Designing a nanobody against a Deinococcus DUF4258 protein

The site on this DUF4258 domain-containing protein from Deinococcus poses a mixed chemical problem. A loop with neighbouring acidic and basic side chains runs into a stretch of leucine, threonine, tyrosine and proline, so a binder has to cover nonpolar surface without stranding the polar groups beside it. All structures and effects described here come from computation, and none has been measured.

Target: MKKAPHPAHRYRHTAEKVRERYGLRLTRAAYRDLCARIRADLAQDRLLTYPANGTRLFLHVPWRGVTLRLIWCPHTHLIITAHHPHARWERKRARRHARQEDRAA

Starting nanobody: EVQLVESGGRLVRTGGSLRLSCAASGSTSSISNIGWFRQAPGKEREVVALIQLRIDNIWHADFVKGRFTISRDNAKNTVYLQMNSLKPEDTAVYYCAALDTRTLQWYWGQGTQVTVSS

Structure prediction before any mutation:
């Protein structure tokens, strides 16, 4: 029995963060498309990646004219959440948010 | 197995320049994602710059954009971080890390200390 949240939970959480942090709407169909594209691009070694907590990866993924900073689970092939853009957000809230995202995952 | 060795960290004055090197050795054929990271005392480690070697895709964090440049020398299996216009807030231990895309294993160097005096 898997302990990871259901894909619907992953979608809703990610869509909420993309709206909050990028001002963009991520539909369920777009979420599934994006996960499939990420899986393919990782297999073709075409994405910038760096380590997140555990086996998860941070990804920089172009989408709709912005670059999304996402956390990816390589085991479930799902986006877990979206972080703030890596712009000049050094505020305490952004760091607290990143920790809470890891907890929600 | 992959070994990464950083070098070039030292004490420099504000406004100075420094080049860090990350030399990779061992079984490097599946290594294509390399990055520079830094960790200052009491702070979390943060990503500074990334290079994806297969497609020559490069990214720099906004707080270093225009000042730091990641680059590579394929003949020497070495990735560099050129650091210009250094500030005291750049003081940290700098690490390189690389992803083996076949195994999804990250390899880390031991770090090199950069200290920027006012």

Numbering is sequential along each chain and follows no antibody scheme. Initially, all three binder CDRs meet target Asp45, CDR2 covers target Leu48, and CDR3 and framework residues lie against target Tyr50 and Pro51. Each design is built from, and compared with, the best one so far, called the incumbent.

1. Asn33→Val/Ile51→Leu is strongly disfavored by the calculation. In CDR1, Asn33 hydrogen-bonds to the backbone of target Leu47 and Thr49 and to the Thr49 side chain, while Ile51 in CDR2 only grazes target Leu48. The variant cannot be placed reliably, so its contacts are unknown. Loss of the amide is a plausible cause, but the two substitutions are not tested separately.

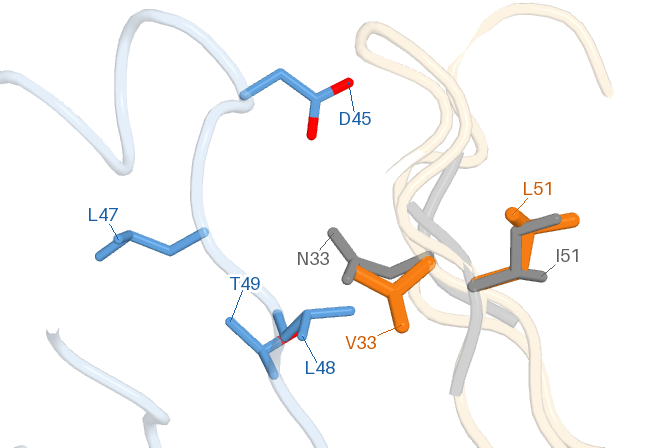
Asn33→Val/Ile51→Leu laid onto the earlier pose, with old side chains gray, new ones orange, and target Asp45, Leu47, Leu48 and Thr49 blue. Each close-up shows one of several predicted models, with close polar atoms joined by dashes; the text follows the consensus of the predictions, so the two can differ.

2. Gln52→Arg is expected to give a weaker binder. This CDR2 glutamine rests on target Asp45 and hydrogen-bonds to its backbone. Arginine bonds to the backbone of target Arg46 instead, and binder Ile55 and Asn57 lose their respective contacts with target Arg46 and Leu48. The longer side chain may unsettle the loop.

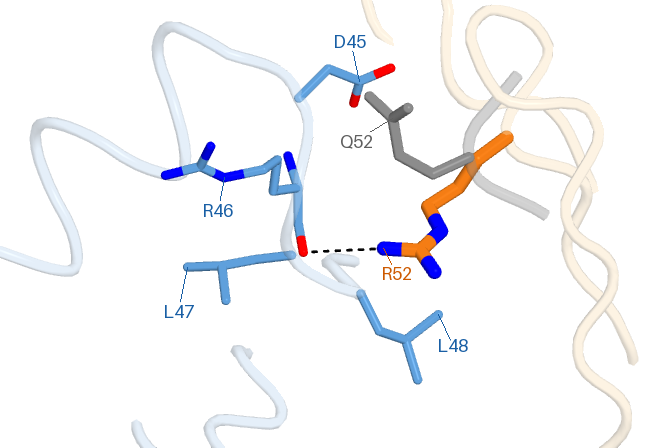
Gln52→Arg beside target Asp45, Arg46, Leu47 and Leu48.

3. For Gln52→Arg/Ile55→Thr, the predicted effect is negative. Besides replacing the glutamine, it puts a smaller, more polar residue where CDR2 leans on target Arg46. There is no dependable pose to interpret, but threonine evidently does not rescue the arginine.

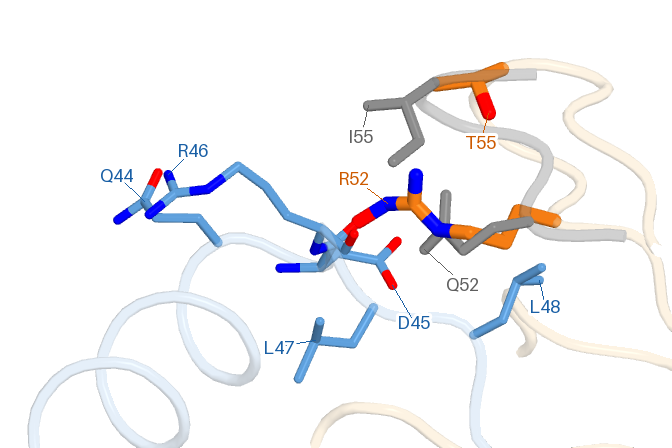
Gln52→Arg/Ile55→Thr with target residues Gln44 through Leu48.

4. Thr101→Arg leaves the prediction essentially unchanged. Thr101 in CDR3 touches target Asp45, and arginine keeps that contact while adding a salt bridge. Binder Ile55, however, comes off target Arg46. That loss, or the cost of stripping water from the charges, may cancel the gain. The starting sequence remains the incumbent.

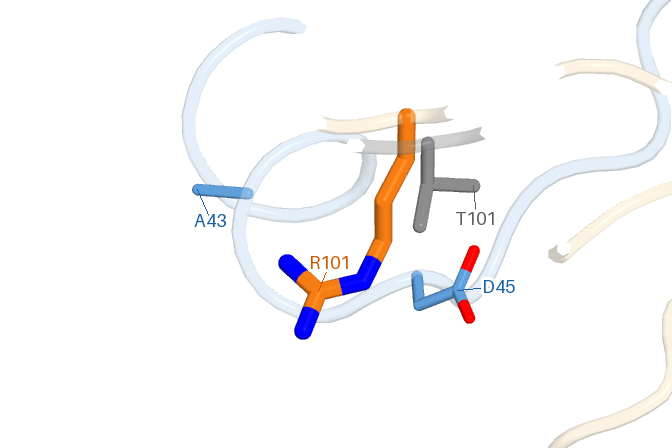
Thr101→Arg near target Ala43 and Asp45.

5. Trp106→Phe is favored by the calculation. The smaller CDR3 ring still meets target Thr49, Tyr50, Pro51 and Leu57, and binder Asn33 and Leu99 now settle against target Thr49. Removing bulk probably lets these residues approach the strand more closely. This design becomes the incumbent.

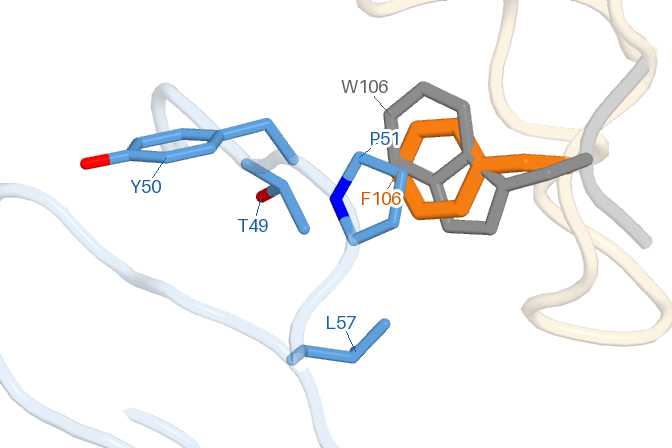
Trp106→Phe against target Thr49, Tyr50, Pro51 and Leu57.

6. Leu99→Val/Thr101→Ser is more likely to bind, by the model. In CDR3, Leu99 touches target Thr49, whereas valine meets target Tyr50 and Leu57; serine keeps threonine's contact with target Asp45. Binder Ala97 replaces Phe37 against target Pro51, and binder Phe106 leaves target Thr49 and Tyr50. Hydrogen bonds form from binder Asn33 to target Thr49 and from binder Asp62 to the backbone of target Arg88. The benefit may lie in this broad repacking, and neither substitution can be credited alone. Both are carried forward.

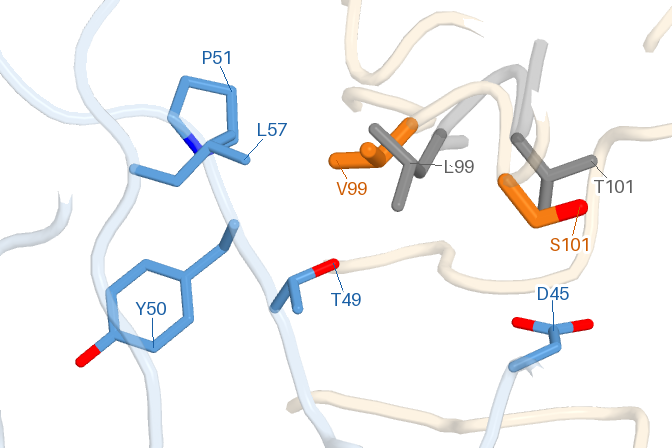
Leu99→Val/Thr101→Ser with target Asp45, Thr49, Tyr50, Pro51 and Leu57.

7. Asp100→Leu has a positive predicted effect. Neither side chain at this CDR3 position makes lasting contact with the target, so direct contacts do not explain it. Nearby, binder Val99 gains target Thr49, and binder Ser101 hydrogen-bonds to target Asp45. Binder Ser32 trades its bond to that aspartate for packing, and Asn33 and Gln52 each lose a bond to a target side chain. A change in loop shape, or less negative charge near the aspartate, could be responsible. Leu100 joins the incumbent.

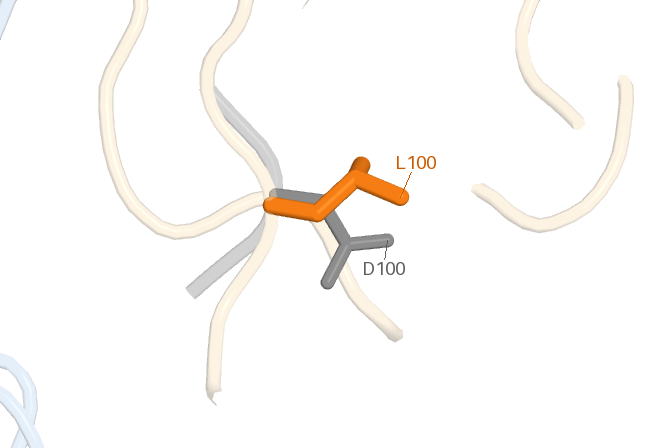
Asp100→Leu, with no target residue close enough to be drawn.

8. Phe106→Trp is disfavored by the calculation. Phenylalanine now sits on target Pro51, Thr55 and Leu57. Tryptophan extends that patch to target Gly54 and Arg56, but binder Leu104 loses target Pro74. As in design 5, the larger ring seems to take up room at its neighbours' expense.

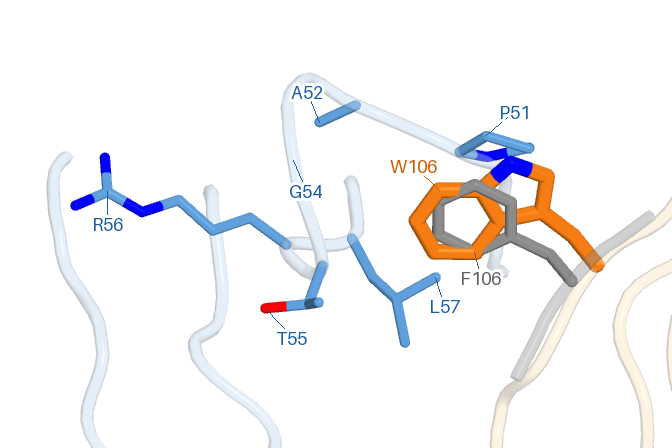
Phe106→Trp among target Pro51, Gly54, Thr55, Arg56 and Leu57.

9. Ser32→Asp/Leu104→Val is expected to be a weaker binder. Ser32 in CDR1 lies against target Asp45, so aspartate brings like charges together. Leu104 in CDR3 covers target Leu42, Leu57 and Pro74, while valine reaches only Thr55 and Pro74. Binder Ala97 and Val99 also lose packing, despite new hydrogen bonds to target Thr49 elsewhere. Repulsion, poorer nonpolar coverage or both could account for the result.

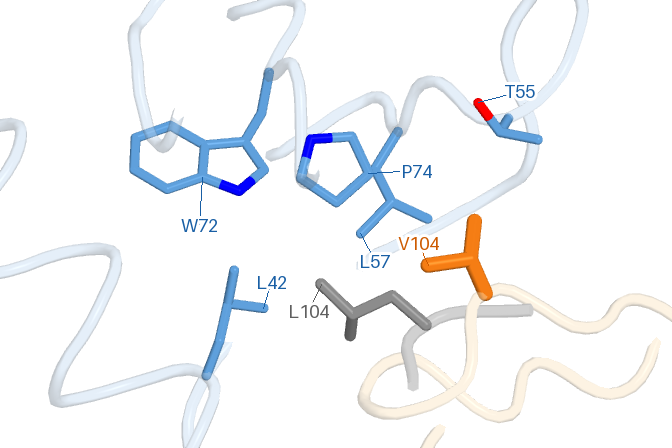
Leu104→Val with target Leu42, Thr55, Leu57, Trp72 and Pro74.

10. Asn33→Thr makes binding less likely, by the model. The incumbent's asparagine bonds to the backbone of target Leu47 and Thr49 and nestles against Leu48 and Thr49. Threonine hardly reaches any of them. Binder Ser32 and Gln52 pick up hydrogen bonds, but these apparently cannot replace the amide's grip.

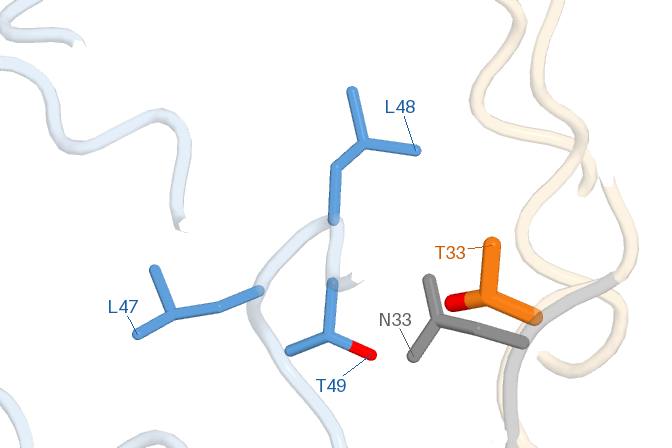
Asn33→Thr facing target Leu47, Leu48 and Thr49.

11. With Asn33→Phe/Leu104→Arg, the predicted effect is strongly negative. Phenylalanine lies on target Leu47, Leu48 and Thr49 without asparagine's backbone bonds. Arginine gives up target Pro74, but gains a salt bridge to target Asp45 and a bond to the backbone of target Leu42. The nanobody shifts position and sheds some CDR2 contacts. The missing amide is a likely contributor, though arginine may share the blame.

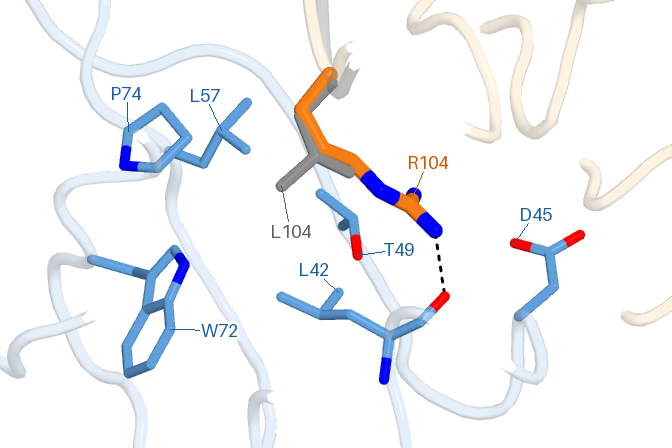
Leu104→Arg with target Leu42, Asp45, Leu57 and Pro74.

12. The calculation disfavors Ser32→Arg. Where serine simply touches target Asp45, arginine adds a salt bridge and bonds to the backbone of target Leu42 and Leu47. Next door, however, binder Asn33 loses its bond to the Leu47 backbone and its packing on target Leu48 and Thr49, gaining only a bond to the Thr49 side chain. Arginine appears to compete with a more valuable neighbour.

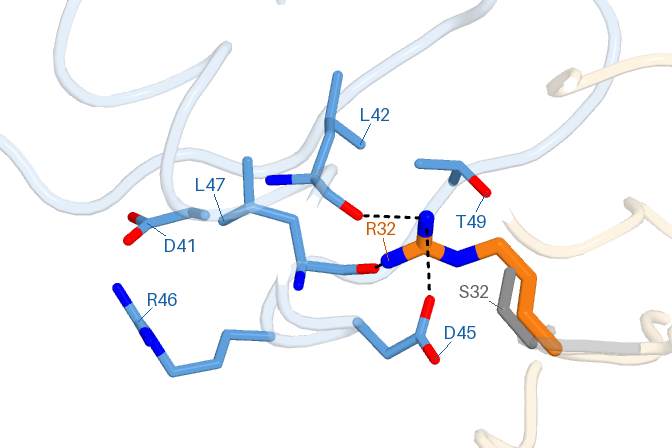
Ser32→Arg near target Leu42, Asp45, Leu47 and Thr49.

13. Leu50→Asn is about neutral in the calculation. Both side chains at this CDR2 position contact target Leu48 and Tyr50. Binder Phe37 regains target Pro51, while binder Arg54 comes close to the like charge of target Arg46. The position seems to tolerate a polar residue of similar size, but the incumbent keeps leucine.

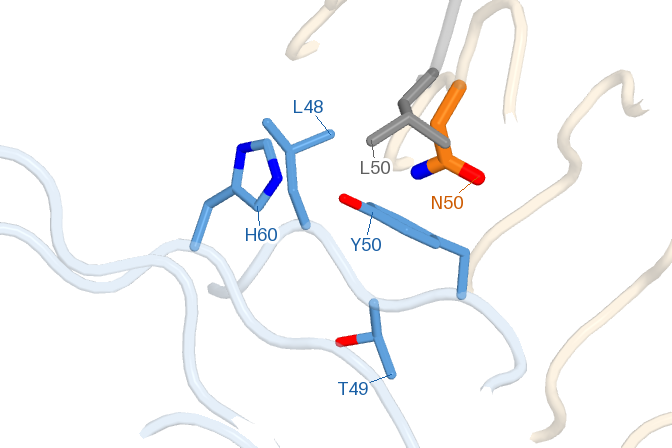
Leu50→Asn beside target Leu48, Thr49, Tyr50 and His60.

14. Asn33→Ile is expected to give a much weaker binder. Isoleucine preserves the packing against target Leu48 and Thr49, but its side chain cannot hydrogen-bond to the backbone. Binder Ser32, Asn57 and Val99 lose contacts too. This single substitution suggests that filling the space is insufficient when polar backbone groups are left without a partner.

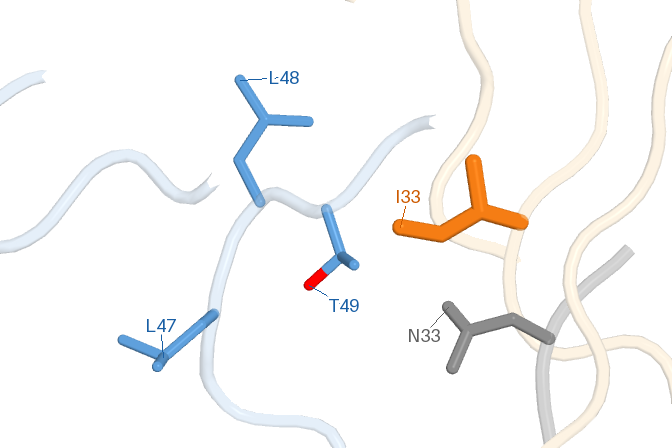
Asn33→Ile against target Leu47, Leu48 and Thr49.

15. Gln52→Glu makes no appreciable difference to the prediction and is not kept. Glutamine bonds to the backbone of target Asp45 and touches Asp45, Arg46 and Leu47; glutamate retains only the packing on Asp45. Binder Arg54 takes over the backbone bond, though it also nears target Arg46. That handover may be why a glutamine-sized residue is tolerated where arginine is not.

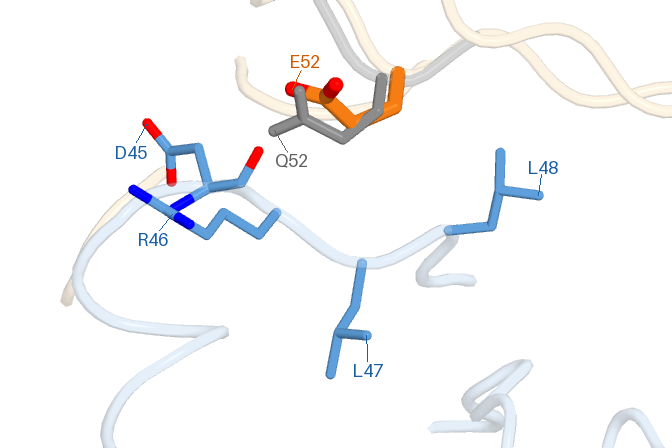
Gln52→Glu with target Asp45, Arg46, Leu47 and Leu48.

16. Ile51→Tyr is about as likely to bind as the incumbent, by the model. Isoleucine only brushes target Leu48, and tyrosine finds no consistent partner. Binder Gln52 gains a bond to the backbone of target Arg46 as binder Asn57 leaves target Leu48. Position 51 appears to contribute little directly, and isoleucine stays.

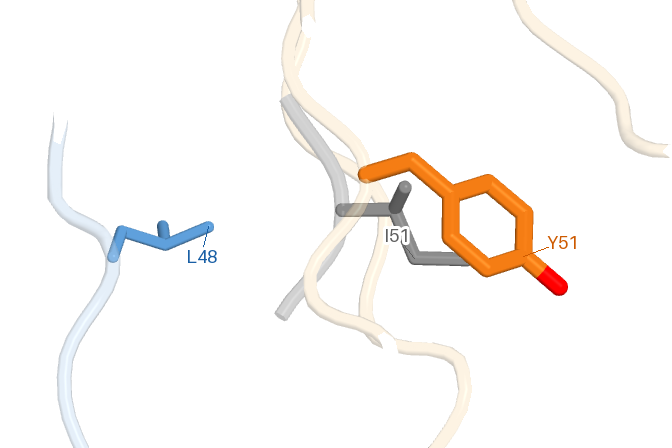
Ile51→Tyr near target Leu48.

17. Asn33→Ser has a negative predicted effect. Serine hydrogen-bonds to the side chain of target Thr49, but lacks asparagine's packing and its bonds to the Leu47 and Thr49 backbone. Binder Arg54 also approaches target Arg46, a like charge. Together with threonine, this suggests that polarity alone is not enough and that the amide's reach and geometry matter.

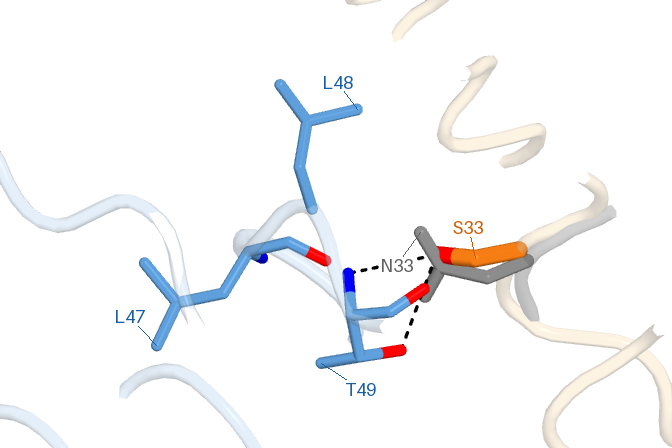
Asn33→Ser opposite target Leu47, Leu48 and Thr49.

18. Val99→Glu is heavily disfavored by the calculation. Valine fits against target Thr49, Tyr50 and Leu57, and glutamate exchanges all of that for a hydrogen bond to Thr49. Binder Asn33 and Ala97 lose packing as well, and gains elsewhere do not compensate. A carboxylate is probably costly to place against this largely nonpolar patch.

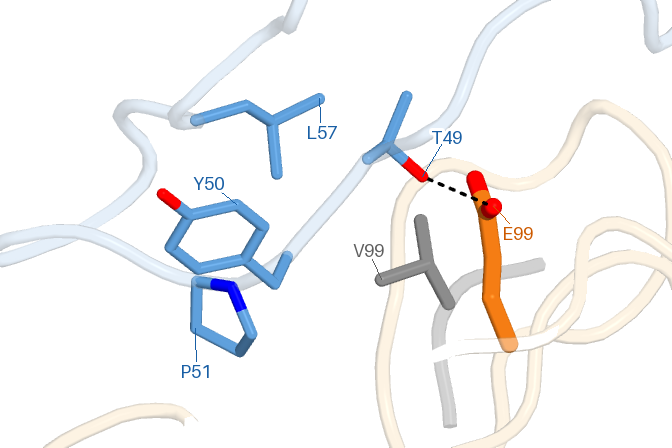
Val99→Glu with target Thr49, Tyr50, Pro51 and Leu57.

The best overall is design 7, which carries Leu99→Val/Asp100→Leu/Thr101→Ser/Trp106→Phe, all in CDR3. It is strongly favored over the start by the calculation, and its interface is predicted with confidence.

Final nanobody: EVQLVESGGRLVRTGGSLRLSCAASGSTSSISNIGWFRQAPGKEREVVALIQLRIDNIWHADFVKGRFTISRDNAKNTVYLQMNSLKPEDTAVYYCAAVLSRTLQFYWGQGTQVTVSS

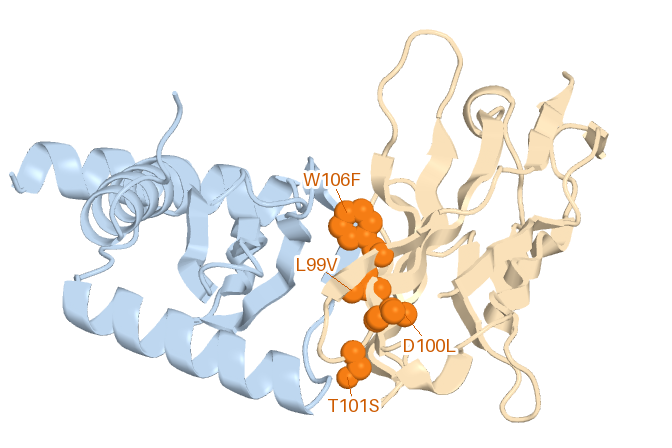
The final complex, with the target pale blue, the binder pale orange and side chains that differ from the start as orange spheres.

Against this target, the predictions most consistently favor asparagine at binder position 33, where an amide can pair with the backbone of target Leu47 and Thr49. They also favor a compact nonpolar face on CDR3: Val99 against target Thr49, Tyr50 and Leu57, and phenylalanine over tryptophan at 106, beside target Pro51. Binder Leu104 extends that face, although it is never varied alone. Leucine is preferred to aspartate at binder position 100, apparently for indirect reasons.

Around target Asp45, the favored design uses neutral polar residues, namely binder Ser32, Gln52 and Ser101, with glutamate tolerated at 52. Binder positions 50 and 51 allow some variation, while the contacts of binder Phe37, Trp59 and Trp108 go untested. The predictions argue against replacing Asn33, putting an acid at 99 or adding bulk that displaces a neighbour. They give no reason to chase a salt bridge to target Asp45, since none of the designs that form one improves on its incumbent.